The binder covers a mostly helical surface of human regulator of telomere elongation helicase 1, where alanines and leucines form a shallow nonpolar patch bordered by aspartates and loops.

Target sequence: SMGKQGQHAVSAYLADARRALGSAGCSQLLAALTAYKQDDDLDKVLAVLAALTTAKPEDFPLLHRFSMFVRPHHKQRFSQTCTDLTGRPYPGMEPPG

Starting binder, an 85-residue miniprotein: MDEELEERFERVKRRLRFFIRIVRRDLSSGGGSGDEKHELRRLFRPLRELARRVYRGPGDEDAIREAAEIIDEAIEFLERIVRRR

Predicted structure:
Amino acid sequence: SMGKQGQHAVSAYLADARRALGSAGCSQLLAALTAYKQDDDLDKVLAVLAALTTAKPEDFPLLHRFSMFVRPHHKQRFSQTCTDLTGRPYPGMEPPG
Amino acid sequence: MDEELEERFERVKRRLRFFIRIVRRDLSSGGGSGDEKHELRRLFRPLRELARRVYRGPGDEDAIREAAEIIDEAIEFLERIVRRR
Repeated sequence: SMGKQGQHAVSAYLADARRALGSAGCSQLLAALTAYKQDDDLDKVLAVLAALTTAKPEDFPLLHRFSMFVRPHHKQRFSQTCTDLTGRPYPGMEPPG
Repeated sequence: MDEELEERFERVKRRLRFFIRIVRRDLSSGGGSGDEKHELRRLFRPLRELARRVYRGPGDEDAIREAAEIIDEAIEFLERIVRRR
């Protein structure tokens, strides 16, 4: 129940990913996410994300929003990689503030 | 005009740099083959010459466009390598 907002965010992300990347791209993204949850390999999921979300700048929000799935010990590497791939300041997940 | 082309070129370079790093890590861990290294060299040899032309200045739009196309082809190859894993 505490994940109700999280479930809506995940559903919205996947709907947006399907719309932007197509069925095949979205399936590749889901497979990469599933593998990341099992093997904790950030490099593999970053490679898939870079392939799918960085060819066109309009897809950069899908790259950035993937941070909701990134584990805490990977957040800094993820943020730096996003900056490297986009050439843009990482918008951050935070902040109330 | 040349700002838009330059932005596209910089984005393509960032993607290329990222995928090269990942593929080199895979090859260093013993996962790659001589065929993959040979294909990378084949793709990058003409790119080095085009990069010299592009780096001299923004006036050669044809060279920039050609370099972007060659880089896109190299990225597609690197993506296929990554997907096999």

All structures and outcomes here come from computation rather than measurement. Each design is compared with the baseline, the best design so far, and substitutions always refer to the binder.

## Design 1

All told, the G31→K/I71→A variant is predicted to bind more strongly, and becomes the baseline. Neither loop position 31 nor helix 3 position 71 makes steady target contact, before or after. Binder R14 gains hydrogen bonds to the backbone of target L85 and T86, so any benefit seems indirect.

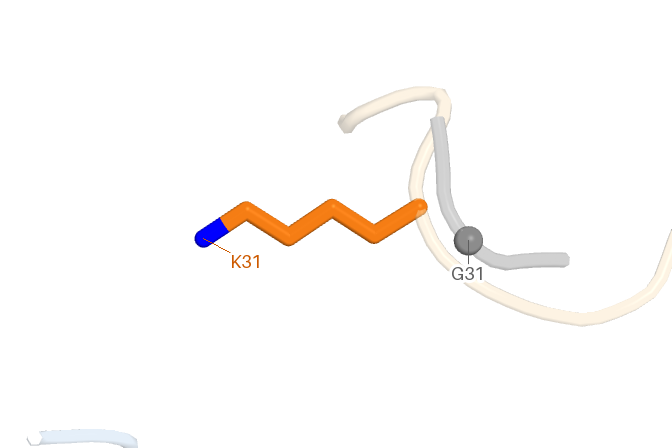
G31→K, with the old residue gray and the new one orange; target residues, blue in these close-ups, are too distant to appear. Only one of the repeated predictions is pictured each time, with dashes for its possible hydrogen bonds; the text goes by what most predictions agree on, which may be fewer bonds.

## Design 2

Here's the takeaway for F18→M/R21→Q: predicted binding deteriorates sharply. On helix 1, F18 packs against target L46, A47, A50, T81 and L85, while R21 forms a salt bridge with target D84. Losing the broad ring and the charge together leaves no reliable pose. The baseline stays.

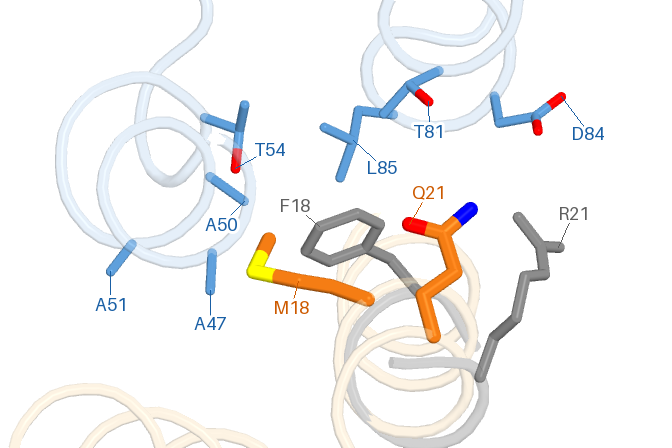
F18→M/R21→Q overlaid on the earlier pose, near target A47, A50, T81, D84 and L85.

## Design 3

Were the binder to take on E7→P/R11→N/R85→K, the expected result would be weaker binding, so the baseline stands. On helix 1, N11 hydrogen-bonds to the backbone of target T54 and A55 but lacks arginine's packing on target P57. Binder position 85 still just grazes target K44. P7, though it makes no steady contact, may disturb its helix.

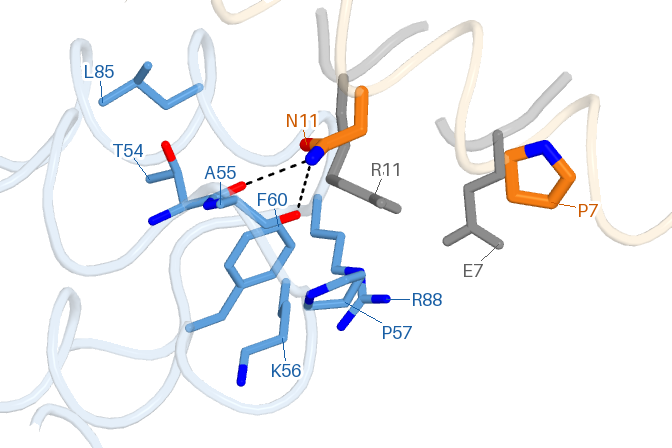
R11→N and E7→P, with target T54, A55, P57 and F60.

## Design 4

The short version for F19→I: worse predicted binding, and it is dropped. F19, on helix 1, lies across target A47, A50 and A51, whereas isoleucine holds no steady contact. The shorter, branched side chain probably cannot cover these small alanines as a flat ring does.

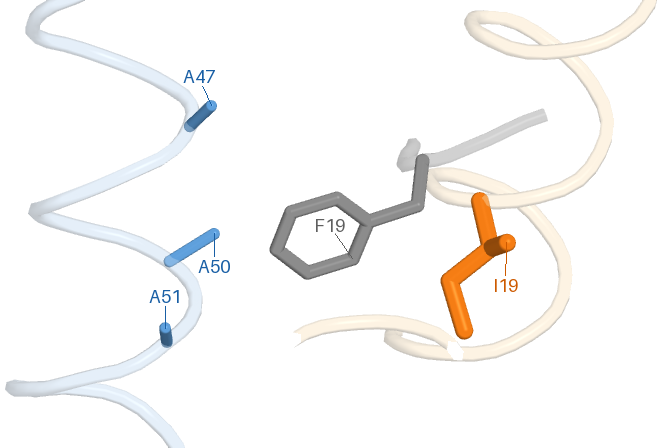
F19→I beside target A47, A50 and A51.

## Design 5

The E7→T/R21→K/E79→D variant is modelled as a weaker binder than the baseline and is set aside. K21 loses arginine's salt bridge to target D84. On helix 3, E79 packs on target A51, but the shorter D79 only brushes target V48. Binder R14 also loses its two backbone hydrogen bonds, while position 7 remains out of contact. No single loss can be blamed.

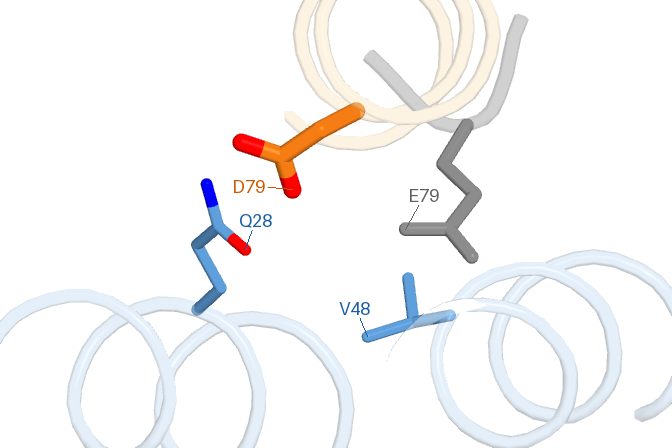
E79→D with target Q28 and V48.

## Design 6

For F18→Y/R21→F, the predicted interaction is far worse than the baseline's, and neither is kept. No dependable pose emerges. Tyrosine adds a hydroxyl where F18 meets a largely nonpolar patch, and F21 cannot pair with target D84. As in design 2, the two effects cannot be separated.

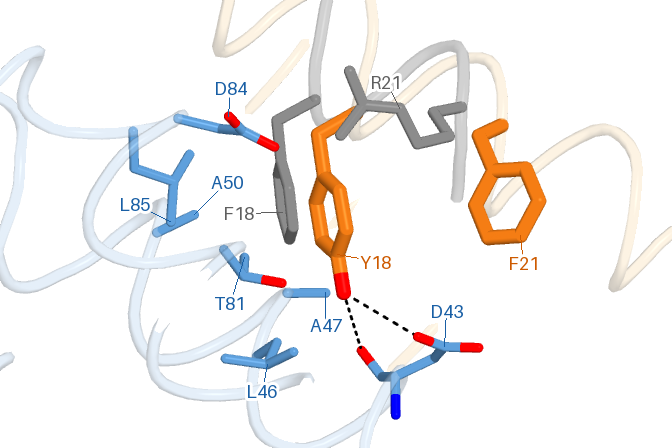
F18→Y/R21→F near target L46, A47, A50, T81, D84 and L85.

## Design 7

All told, E39→R/E79→I is expected to bind more strongly, and is carried forward. Position 39, on helix 2, has no steady target contact either way. I79 packs on target A51 as glutamate did, plausibly a better match for a methyl group. Binder R15 gains a hydrogen bond to the backbone of target A50. The bridge from binder R21 to target D84 disappears, suggesting it is dispensable.

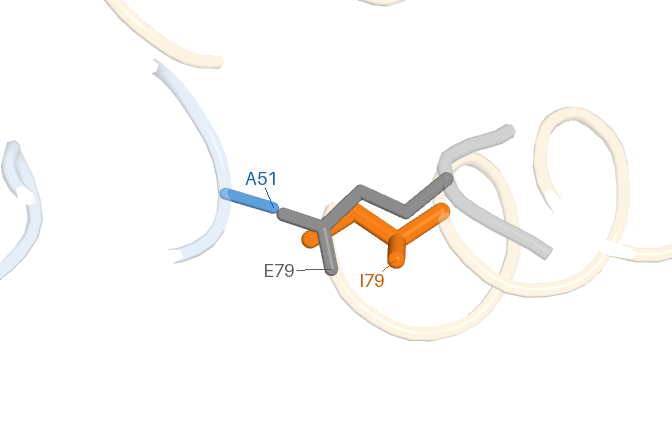
E79→I against target A51.

## Design 8

Here's the takeaway for F77→A/V82→L: predicted binding improves, giving a new baseline. Both sit on helix 3, with 77 out of contact. V82 hardly reaches target A47, while the longer leucine packs on target K44. Binder I22 and I75 now pack on target D43 and A51 respectively, and the R21 bridge returns. These gains may outweigh contacts lost by binder R11 and R83.

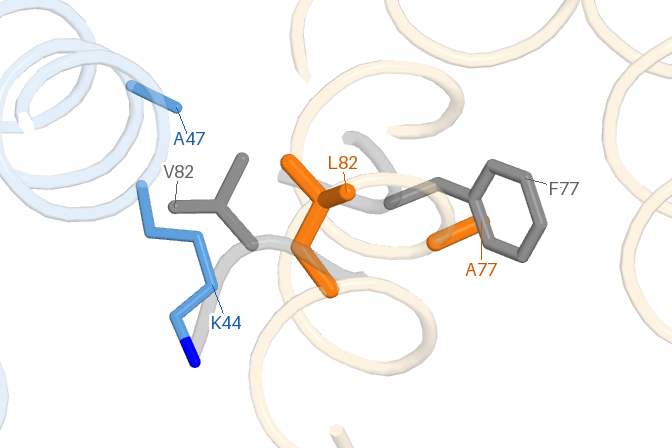
V82→L and F77→A, with target K44 and A47.

## Design 9

With R11→Y/R14→L/R25→F, the binder would suffer a large predicted loss of binding, so the baseline holds. These helix 1 arginines span the site: R11 packs on target P57, R14 on target L85, T86 and G87, and R25 forms a salt bridge with target D43. Replacing all three removes considerable charge and hydrogen-bonding capacity, and the variant finds no convincing pose.

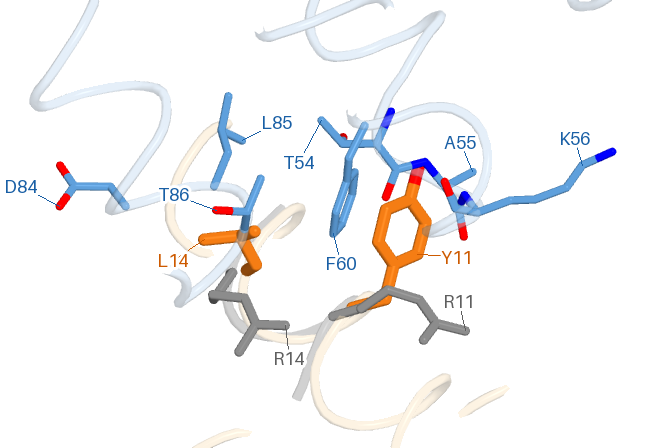
R14→L and R11→Y overlaid on the earlier pose, near target T54, A55, F60, L85 and T86.

## Design 10

The short version for D26→A: better predicted binding, and it is kept. Neither residue at this helix 1 position touches the target steadily, so contacts do not explain the gain. Alanine's greater preference for helices may help.

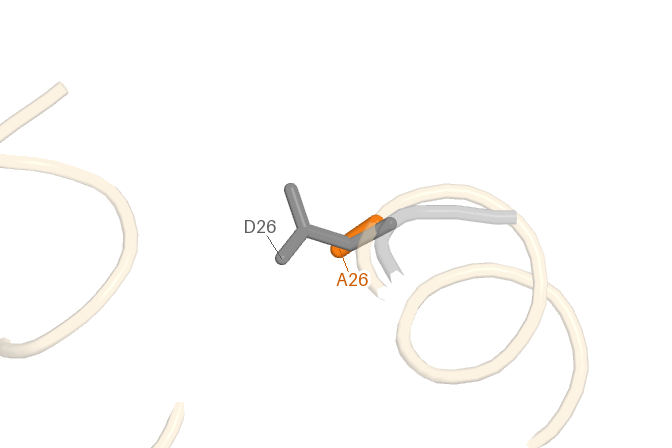
D26→A, with no target residue near enough to draw.

## Design 11

Built from the baseline, the R83→M variant is computed to be the stronger binder and replaces it. R83, on helix 3, only skims target Q28. Methionine packs on target A31, A32, K44 and V48, and its flexible, uncharged chain appears well suited to this mostly nonpolar spot.

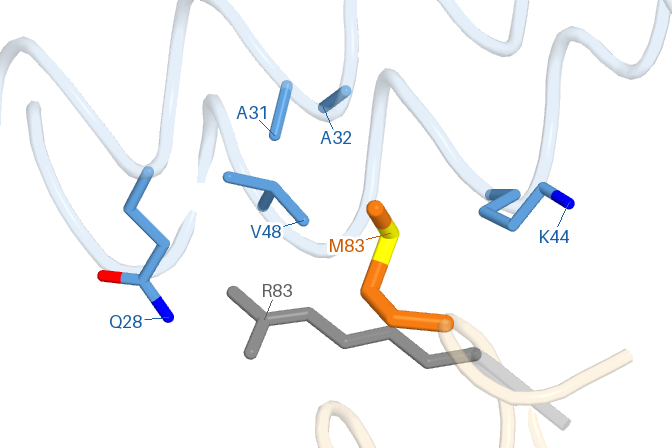
R83→M among target Q28, A31, A32, K44 and V48.

## Design 12

For R25→P, modelled binding falls far below that of the baseline, which stays. R25 packs and pairs with target D43, despite lying near the like charge of target R77. Proline makes no steady contact and may also distort helix 1. The pose shifts, with binder R14 moving from target L85 and T86 to T54 and A55.

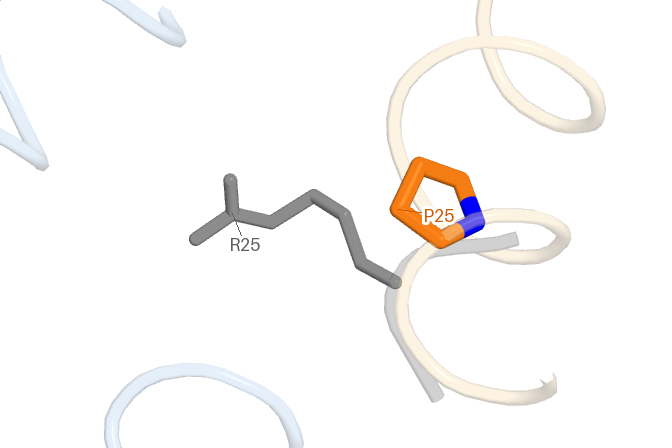
R25→P, with no target residue close enough to appear.

## Design 13

All told, R25→L/L82→R is predicted to bind much more weakly, and is discarded. Leucine suits a helix but scarcely touches target D43 and cannot form the salt bridge. R82 still packs on target K44, though it brings two positive charges together, and binder M83 loses target A31. Alongside design 12, this suggests that the charge at 25 matters.

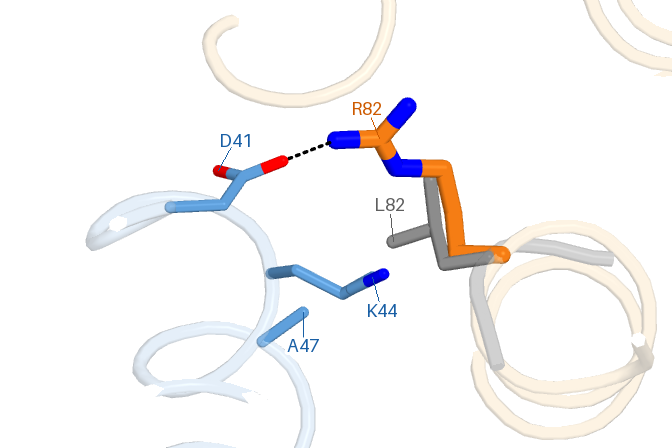
L82→R near target D41, K44 and A47.

## Design 14

Here's the takeaway for E6→L/R14→L/G32→Y: computed binding improves, and all three join the baseline. Position 6 stays out of contact, and loop residue Y32 newly grazes target D41. L14 retains only the packing on target L85, a natural nonpolar partner. Binder R11 trades its backbone hydrogen bond from target A55 to T54 and gains packing on A55 and F60. Design 9's collapse is thus unlikely to stem from R14→L alone.

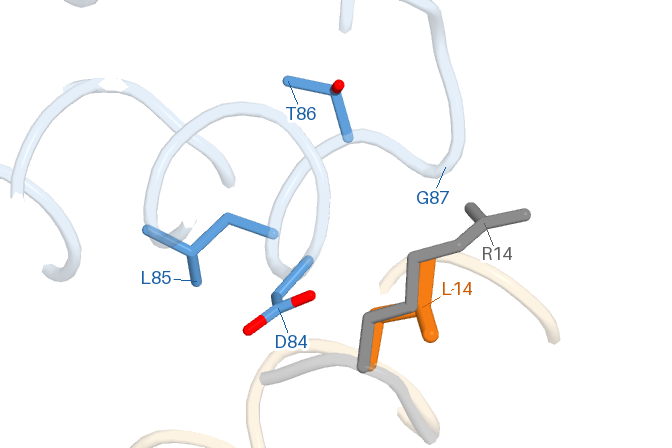
R14→L beside target D84, L85, T86 and G87.

## Design 15

Adopting R56→Y/M83→E would mean a predicted loss of binding, so both are left behind. Position 56, on helix 2, makes no steady contact in either form. E83 gives up methionine's packing and merely brushes target Q28 and V48, again suggesting that charge suits this spot poorly. Binder R11 also loses its recent gains.

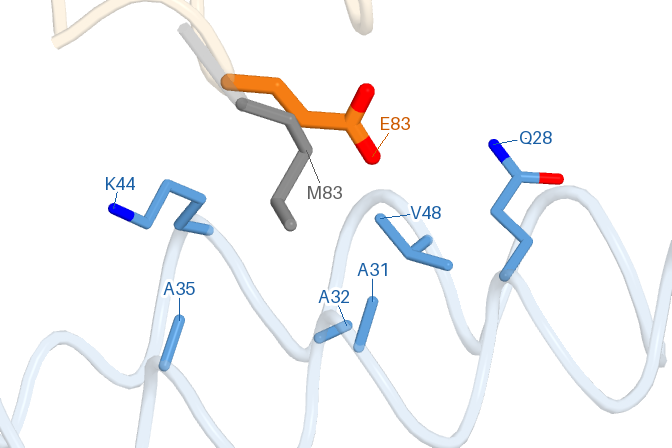
M83→E with target Q28, A31, A32, K44 and V48.

## Design 16

The short version for R15→Y: far worse predicted binding, and the baseline is unchanged. On helix 1, R15 hydrogen-bonds to target T54 and the backbone of A50 and A51, and packs on T54 and A55. Tyrosine keeps the T54 contacts and bonds to the A55 backbone, but loses A50 and A51, probably because one hydroxyl cannot replace arginine's several donors. Binder R11 and L14 each lose a contact too.

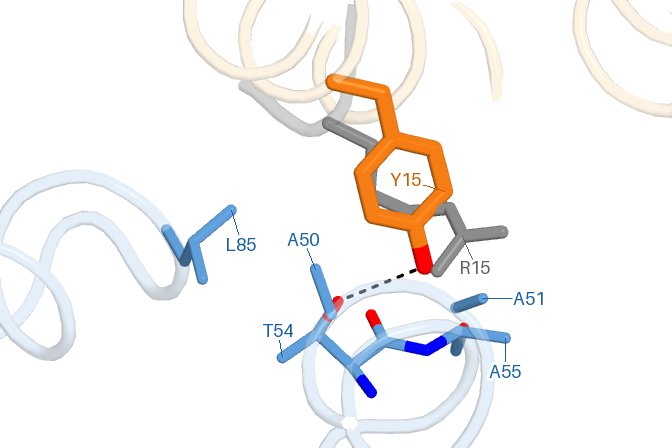
R15→Y near target A50, A51, T54, A55 and L85.

## What the predictions favor

Design 14 is the best overall, with a confidently modelled interface and far better predicted binding than the start. It carries E6→L/R14→L/D26→A/G31→K/G32→Y/E39→R/I71→A/F77→A/E79→I/V82→L/R83→M.

Final sequence: MDEELLERFERVKLRLRFFIRIVRRALSSGKYSGDEKHRLRRLFRPLRELARRVYRGPGDEDAIREAAEIADEAIEALIRILMRR

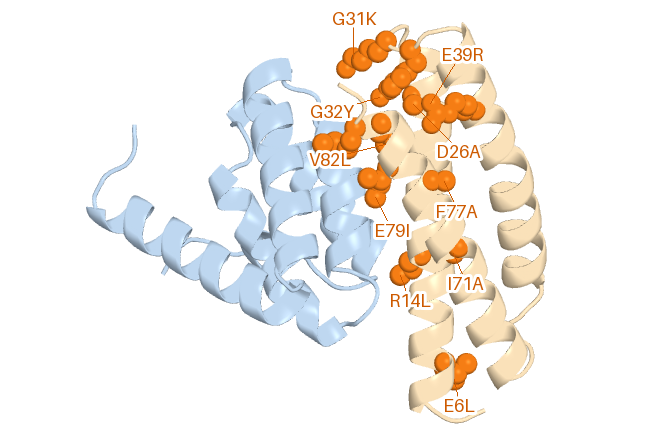
The final complex, with the target pale blue, the binder pale orange and side chains that differ from the start as orange spheres.

The predictions favor a helix 1 that lays F18 and F19 over the target patch around A47 and A50, flanked by arginines. Binder R15 supplies hydrogen bonds around target A50, A51 and T54, R25 pairs with target D43, and R11 reaches the T54–A55 loop, P57 and F60. The evidence is clearest at 15, 19 and 25, where single substitutions were tested. Binder R21 and K31 add salt bridges to target D84 and D41 in the final model, though their importance is less certain.

On helix 3, the predictions favor nonpolar side chains, most clearly M83 against target A31, A32, K44 and V48. Binder I79, finally resting on V48, and L82 arrived alongside other substitutions. The changes to avoid are a smaller branched residue at 19, tyrosine at 15, proline or loss of charge at 25, charge at 83, and replacing F18 and R21 together.